Q: The target is the DNA/RNA-binding protein Alba from Methanococcus maripaludis.

Target sequence: MDNIVYVGNKGVMNYVLAVITQFNSENAQEVIVKARGKAISRAVDVEEMVTKRFMPEVKIKEINLGTDHIQGEDGKSINVSTIEIILFK

Starting binder: SEEEELEKRLEEFYEEFKKYTPEKAAIIAKNLIRMLKYFLDKEELTDDEKEEMKDLINQLGVIGKLYGNKEVLEAYKELKKKLVERGILKPNQ

A model of the two together, with the target as the first chain:
Amino acid sequence: MDNIVYVGNKGVMNYVLAVITQFNSENAQEVIVKARGKAISRAVDVEEMVTKRFMPEVKIKEINLGTDHIQGEDGKSINVSTIEIILFK
Amino acid sequence: SEEEELEKRLEEFYEEFKKYTPEKAAIIAKNLIRMLKYFLDKEELTDDEKEEMKDLINQLGVIGKLYGNKEVLEAYKELKKKLVERGILKPNQ
């Protein structure tokens, strides 16, 4: 629960900061980056900044893809793509 | 307005950071400094990167003031000056 970063519409570096802080200050061994829909691209950017730039010792353990089924504004069901990126050190 | 948006954003940072221990706050400040230096080492910055830097320097300022950390406040002032020199911030922002 405390090891999950949900990527929304804020700037990439805010989520990078959250991930790095989980590893630095919380002694976390894993952090899960979660996103859906258009935020998926940002989640990948977050992961790349962490693993390639700021904490090269952190690696990708697993990437899980999926679909959420939610109700749209018109009452119809819509399917939204999802991603989980499990980072570990 | 942009001023109202900034004040709301700063308040959000304040409310978030006051929940942390001084030790965690110091770690966050070190990470913010690293991120700002990463951008400052780049020769060219996109508009999105400039907005990211504004958000990062504001967080550093809030955390330095909240905890009264002289080293963080000194780093904040130095980095803010560099952002002004690069045309990312206006003087007195």

A: All structures and changes in binding here are computed, not measured.

Q: Binder R34 hydrogen-bonds to target F54's backbone, and binder Y38 rests against target M49, R53 and F54. Are R34V and Y38Q tolerated without loss of affinity?

A: No, predicted affinity falls sharply. V34 has no steady contact, while Q38 keeps target F54 and makes a backbone hydrogen bond with R53, but loses M49. Reduced coverage of this patch may be responsible, though neither substitution is isolated.

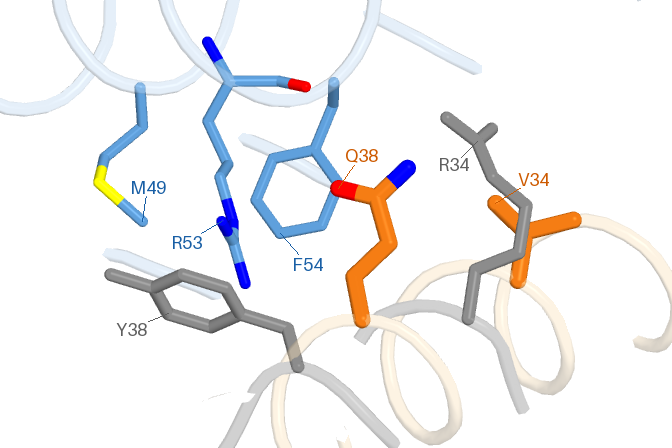
R34V and Y38Q near target M49, R53 and F54, with old side chains gray, new ones orange and target residues blue. These views use one predicted model apiece and draw its polar contacts as dashes; some don't hold up in repeat predictions, and the text doesn't count them.

Q: Binder R34 touches target F54, F39 touches target M13, and D55 hydrogen-bonds to target N14. Are R34I, F39M and D55Y likely to hurt the interaction?

A: Yes, they are predicted to hurt it. Each keeps its partner, but the hydrogen bonds at 34 and 55 go, as does binder Q59's to target N14, which may explain the loss.

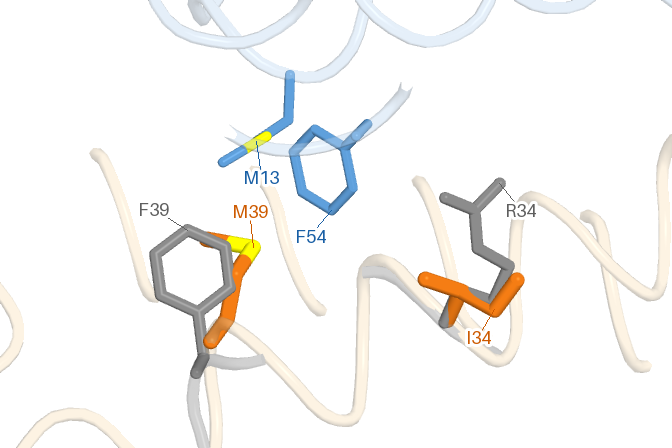
R34I and F39M near target M13 and F54.

Q: Binder N31 touches target I20 and hydrogen-bonds to target N24. Does N31L, together with D55Y, reduce binding?

A: No, predicted binding holds. L31 meets target L17, I20 and F54, and Y55 leans on target N14. Added nonpolar contact may offset the lost hydrogen bonds. The start remains the running best.

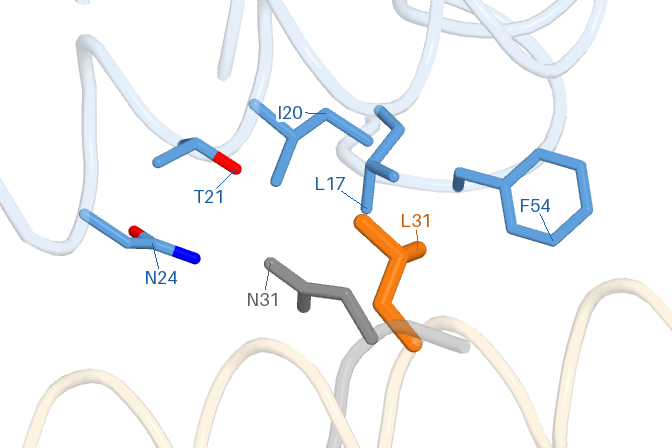
N31L near target L17, I20, T21, N24 and F54.

Q: Binder R9 lies near the similarly charged target K10, L56 touches target M13, and Q59 hydrogen-bonds to target N14. Are R9W, L56S and Q59Y tolerated?

A: No, much of the predicted affinity is lost. The variant cannot be placed reliably on the target, so contacts offer no explanation.

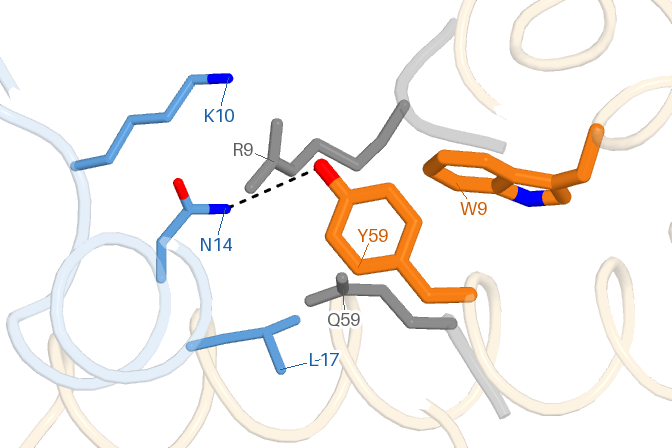
Q59Y and R9W near target K10, N14 and L17.

Q: Is R34A alone, removing the arginine that bonds to target F54, likely to hurt?

A: No, the modelled interaction stays about the same, although A34 only grazes target F54. The arginine seems dispensable, so the earlier losses may reflect the accompanying substitutions, or the poorer fit of beta-branched valine and isoleucine in a helix.

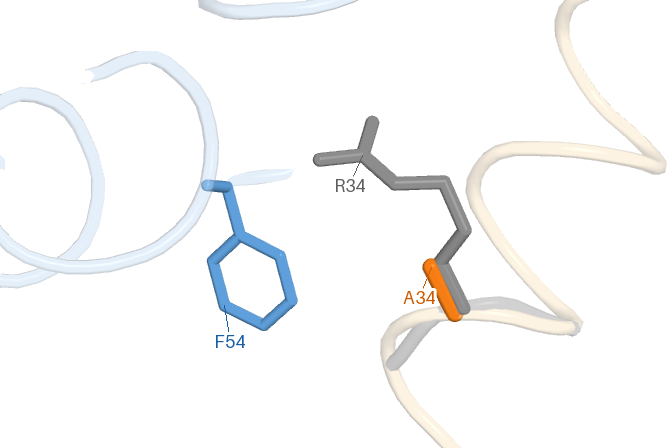
R34A near target F54.

Q: Binder I27 touches target N24 and S25, while E52 touches target G11 and M13 and bonds to the V12 and M13 backbone. Do I27T and E52D reduce binding?

A: No, they increase predicted binding, and this variant becomes the running best. T27 keeps both partners, and D52 keeps all but the bond to target V12. Threonine may suit its polar neighbors, or the shorter aspartate may fit the start of the target helix, but the contacts don't settle it.

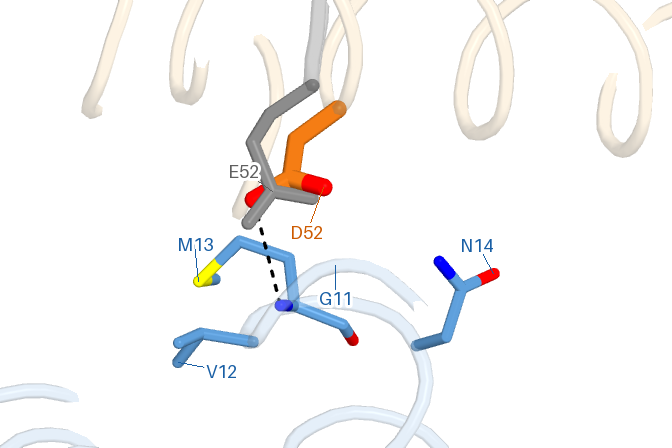
E52D near target G11, V12, M13 and N14.

Q: In binder helix 2, T27 meets target N24 and S25, and M35 nestles among target M13, V16, L17 and F54. Are T27N and M35W tolerated?

A: No, predicted affinity drops steeply, and no trustworthy complex emerges. Tryptophan may be too bulky for the space that flexible methionine fills.

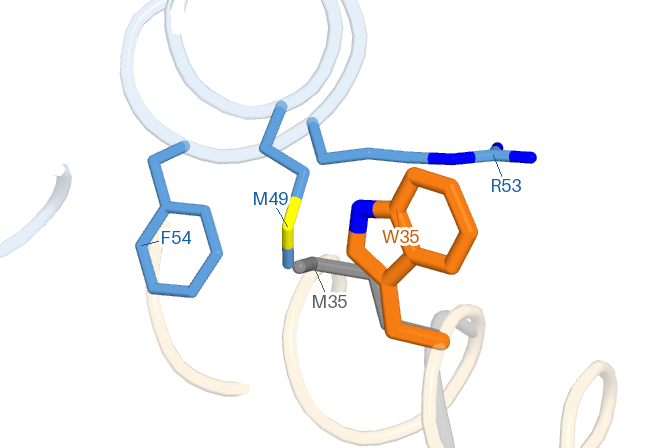
M35W near target M49, R53 and F54, with the old binder laid onto the new pose.

Q: Binder F39 touches target M13. Is F39L likely to hurt the interaction?

A: No, it is expected to help slightly, and it joins the running best. L39 still touches target M13, so the smaller side chain may simply fit more easily.

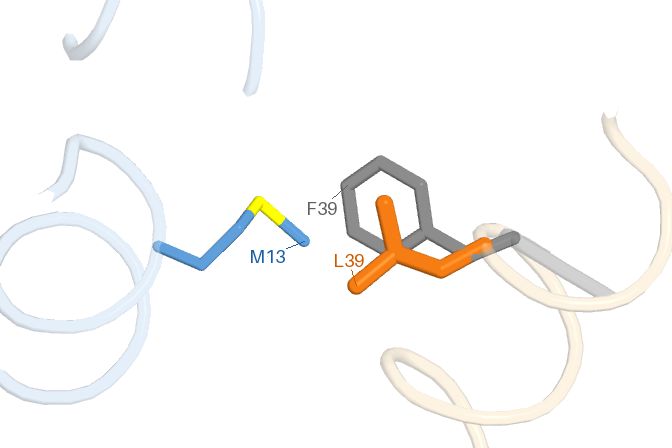
F39L near target M13.

Q: Binder R34 bonds to target F54's backbone, and Q59 now only brushes target N14 and L17. Do R34M and Q59R reduce binding?

A: No, computed binding holds, and neither is kept. M34 lies against target F54. R59 hydrogen-bonds to target N14 but approaches the positive target K10, so gains and costs may cancel.

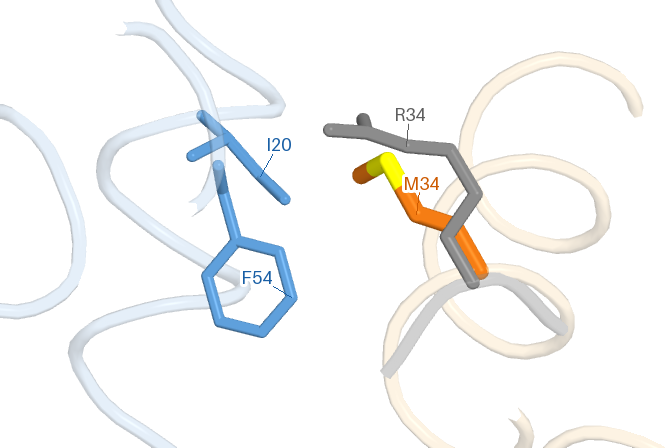
R34M near target I20 and F54.

Q: Binder K24 forms a salt bridge with target E26, and N31 touches target I20 and bonds to T21 and N24. Are K24Q and N31F tolerated alongside Q59R?

A: Yes, and predicted affinity even improves, so all three enter the running best. F31 spans target I20, N24, F54 and M55, Q24 bonds to target S25's backbone, and R59 meets target N14 and L17. In the binder's loop, K19 takes over the salt bridge and Y20 reaches target T21 and S25. The ring plausibly fills a largely nonpolar hollow, though its share is not isolated.

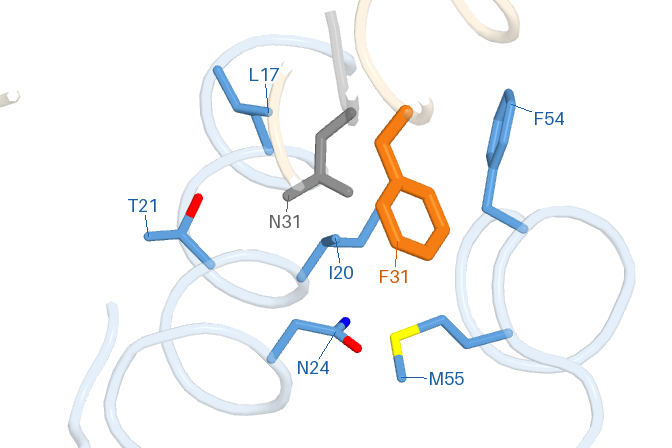
N31F near target L17, I20, T21, N24, F54 and M55.

Q: Binder T27 rests on target N24, and L56 skims target M13 and L17. Are T27N and L56M likely to hurt?

A: Yes, slightly, in the prediction. N27 hardly reaches target N24, and M56 only skims target M13. Several polar contacts also go, including binder D48's salt bridge with target R42, perhaps reflecting a small shift in seating.

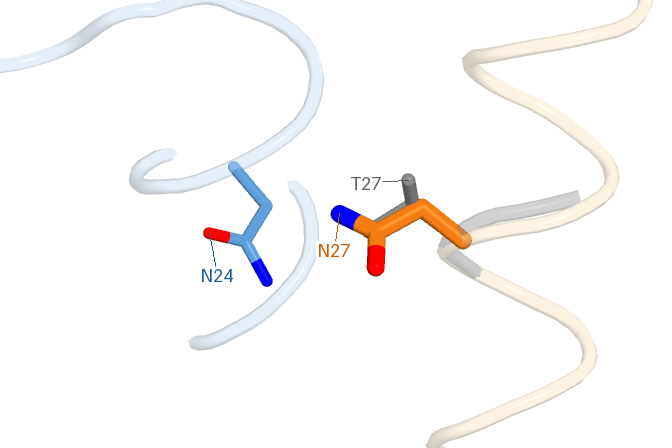
T27N near target N24.

Q: Binder I33 makes no lasting target contact. Does I33L reduce binding?

A: No, predicted binding holds. L33 also stays off the target, which probably explains the indifference, although some loop contacts disappear.

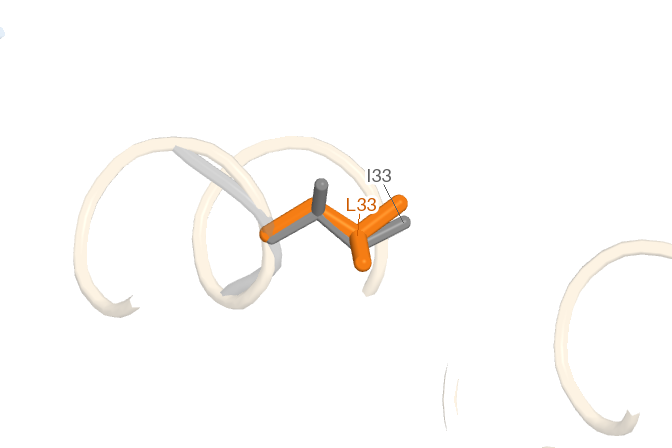
I33L, with no target residue close enough to draw.

Q: Binder Q24 touches target S25 and bonds to its backbone. Is Q24N tolerated?

A: Yes, with predicted affinity essentially unchanged. The shorter amide keeps the contact without the hydrogen bond, suggesting that bond contributes little.

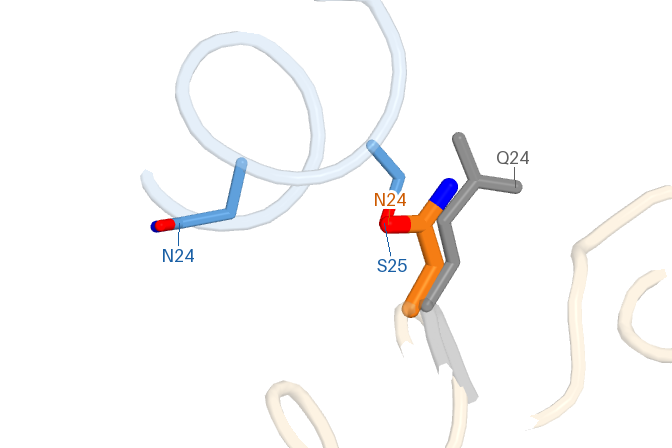
Binder Q24N near target N24 and S25.

Q: Binder S1 has no steady partner, Q24 bonds to target S25, and R34 bonds to the backbone of target R53 and F54. Are S1N, Q24K and R34M likely to hurt?

A: No, the interaction is expected to stay about the same. N1 remains free, K24 touches target N24 and bonds to S25, and M34 covers target F54, apparently adequate replacements.

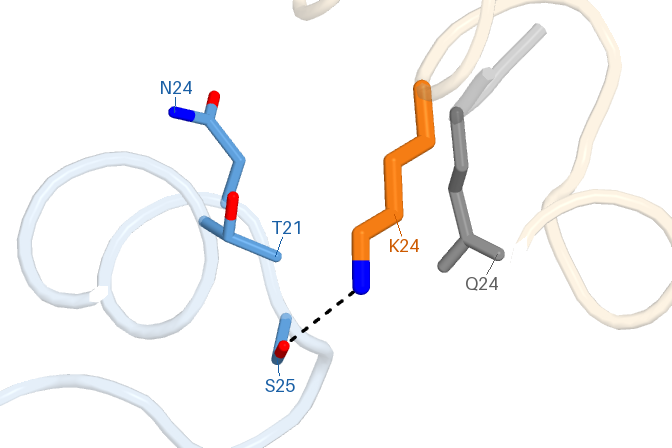
Q24K near target T21, N24 and S25.

Q: Binder T27 sits against target N24. Does T27L reduce binding?

A: No, modelled binding holds. Leucine keeps the same contact, so threonine's hydroxyl seems unnecessary.

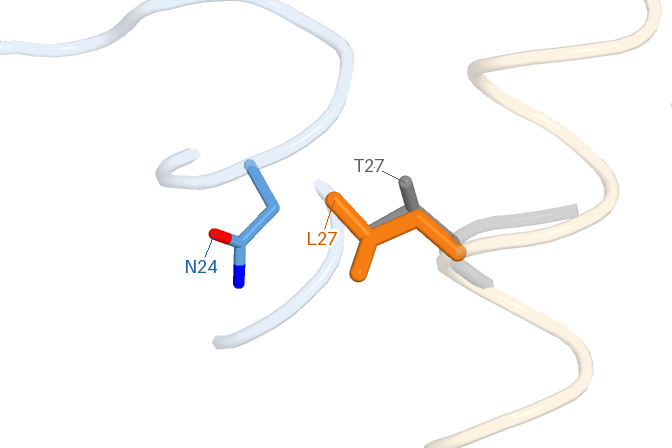
T27L near target N24.

Q: Binder Q24 bonds to target S25, while D55 scarcely reaches target N14. Are Q24N and D55H tolerated?

A: Yes, with little change in predicted affinity. H55 hydrogen-bonds to target N14, while binder residue 24 nearly loses contact. Both effects may be small, or they may cancel.

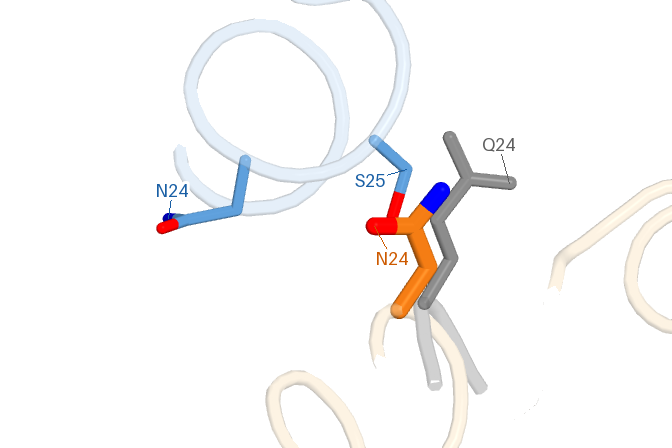
Binder Q24N near target N24 and S25.

Q: Binder F31 contacts target I20, N24, F54 and M55. Is F31Y likely to hurt?

A: No, the computed interaction is much the same. Tyrosine keeps those partners, suggesting that the ring does the work and the hydroxyl adds little.

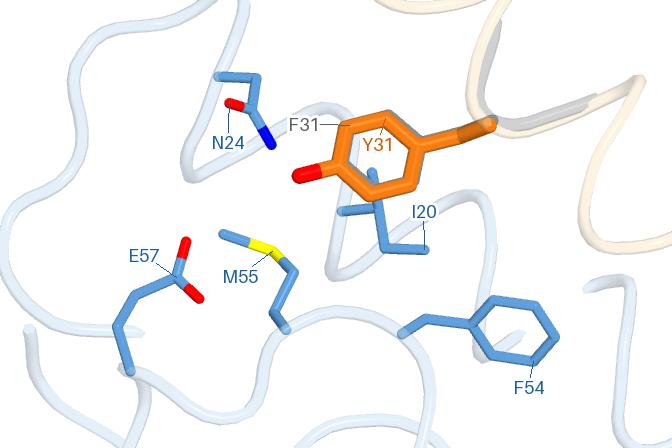
F31Y near target I20, N24, F54, M55 and E57.

Q: Binder F31 occupies that site, I33 has no steady partner, and R34 bonds to target R53 and F54. Do F31M, I33L and R34E reduce binding?

A: Yes, they reduce predicted binding. M31 keeps target I20 and F54 but loses N24 and M55, and E34 only grazes target F54. Since I33L alone is neutral, the likely causes are the missing ring, an acid unable to donate arginine's hydrogen bonds, or both.

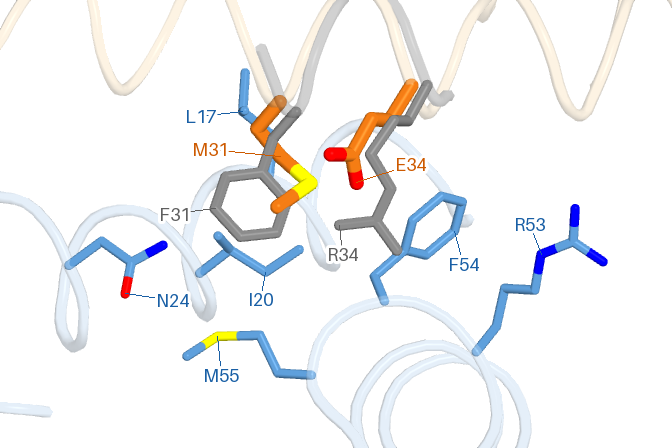
F31M and R34E near target L17, I20, N24, R53, F54 and M55.

Q: Binder R9 now lacks a steady contact, Q24 meets target S25, and R34 meets target R53 and F54. Are R9K, Q24K and R34M tolerated?

A: Yes, with predicted affinity about level. K9 stays off the target, while K24 and M34 again reach target S25 and F54, respectively, which seems sufficient.

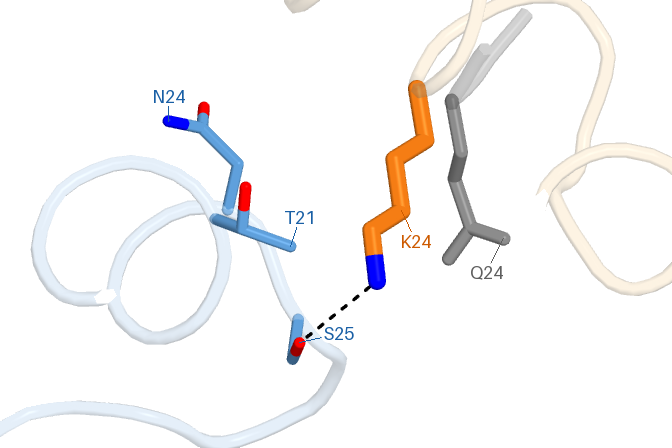
Q24K near target T21, N24 and S25.

Q: Which design is best overall?

A: The one carrying K24Q, I27T, N31F, F39L, E52D and Q59R. It is predicted to bind far better than the start, with a confidently modelled interface.

Final binder: SEEEELEKRLEEFYEEFKKYTPEQAATIAKFLIRMLKYLLDKEELTDDEKEDMKDLINRLGVIGKLYGNKEVLEAYKELKKKLVERGILKPNQ

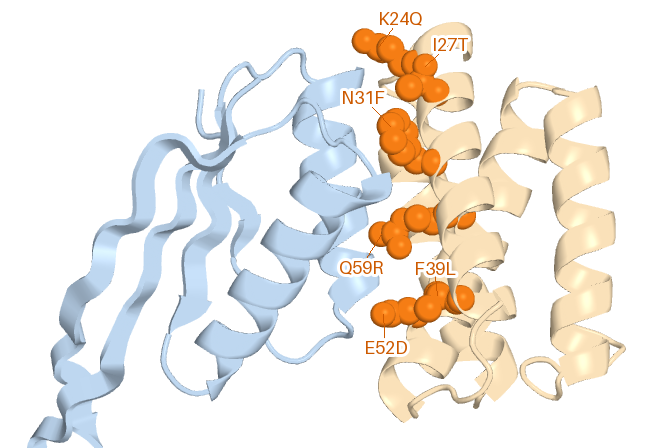
The final complex, with the target pale blue, the binder pale orange and side chains that differ from the start as orange spheres.

Q: What does this target want from a binder?

A: The predictions favor a nonpolar face on binder helix 2. It carries phenylalanine or tyrosine at 31 against target I20, N24, F54 and M55, and methionine at 35 among target M13, V16, L17 and F54. Tyrosine at 38 covers target M49, R53 and F54, and leucine at 39 slightly outdoes phenylalanine against target M13.

On helix 3, the favored design has aspartate at 52 bonding to the backbone of target V12 and M13, and arginine at 59 reaching target N14, though neither is tested alone. Binder positions 24 and 33 accept the alternatives tried, 27 takes threonine or leucine, and 34 takes arginine, alanine or methionine.

The predictions caution against tryptophan at 35, losing the ring at 31 or 38, asparagine at 27, valine, isoleucine or glutamate at 34, and R9W with L56S and Q59Y. Each of those warnings comes from combined substitutions, so individual blame remains uncertain.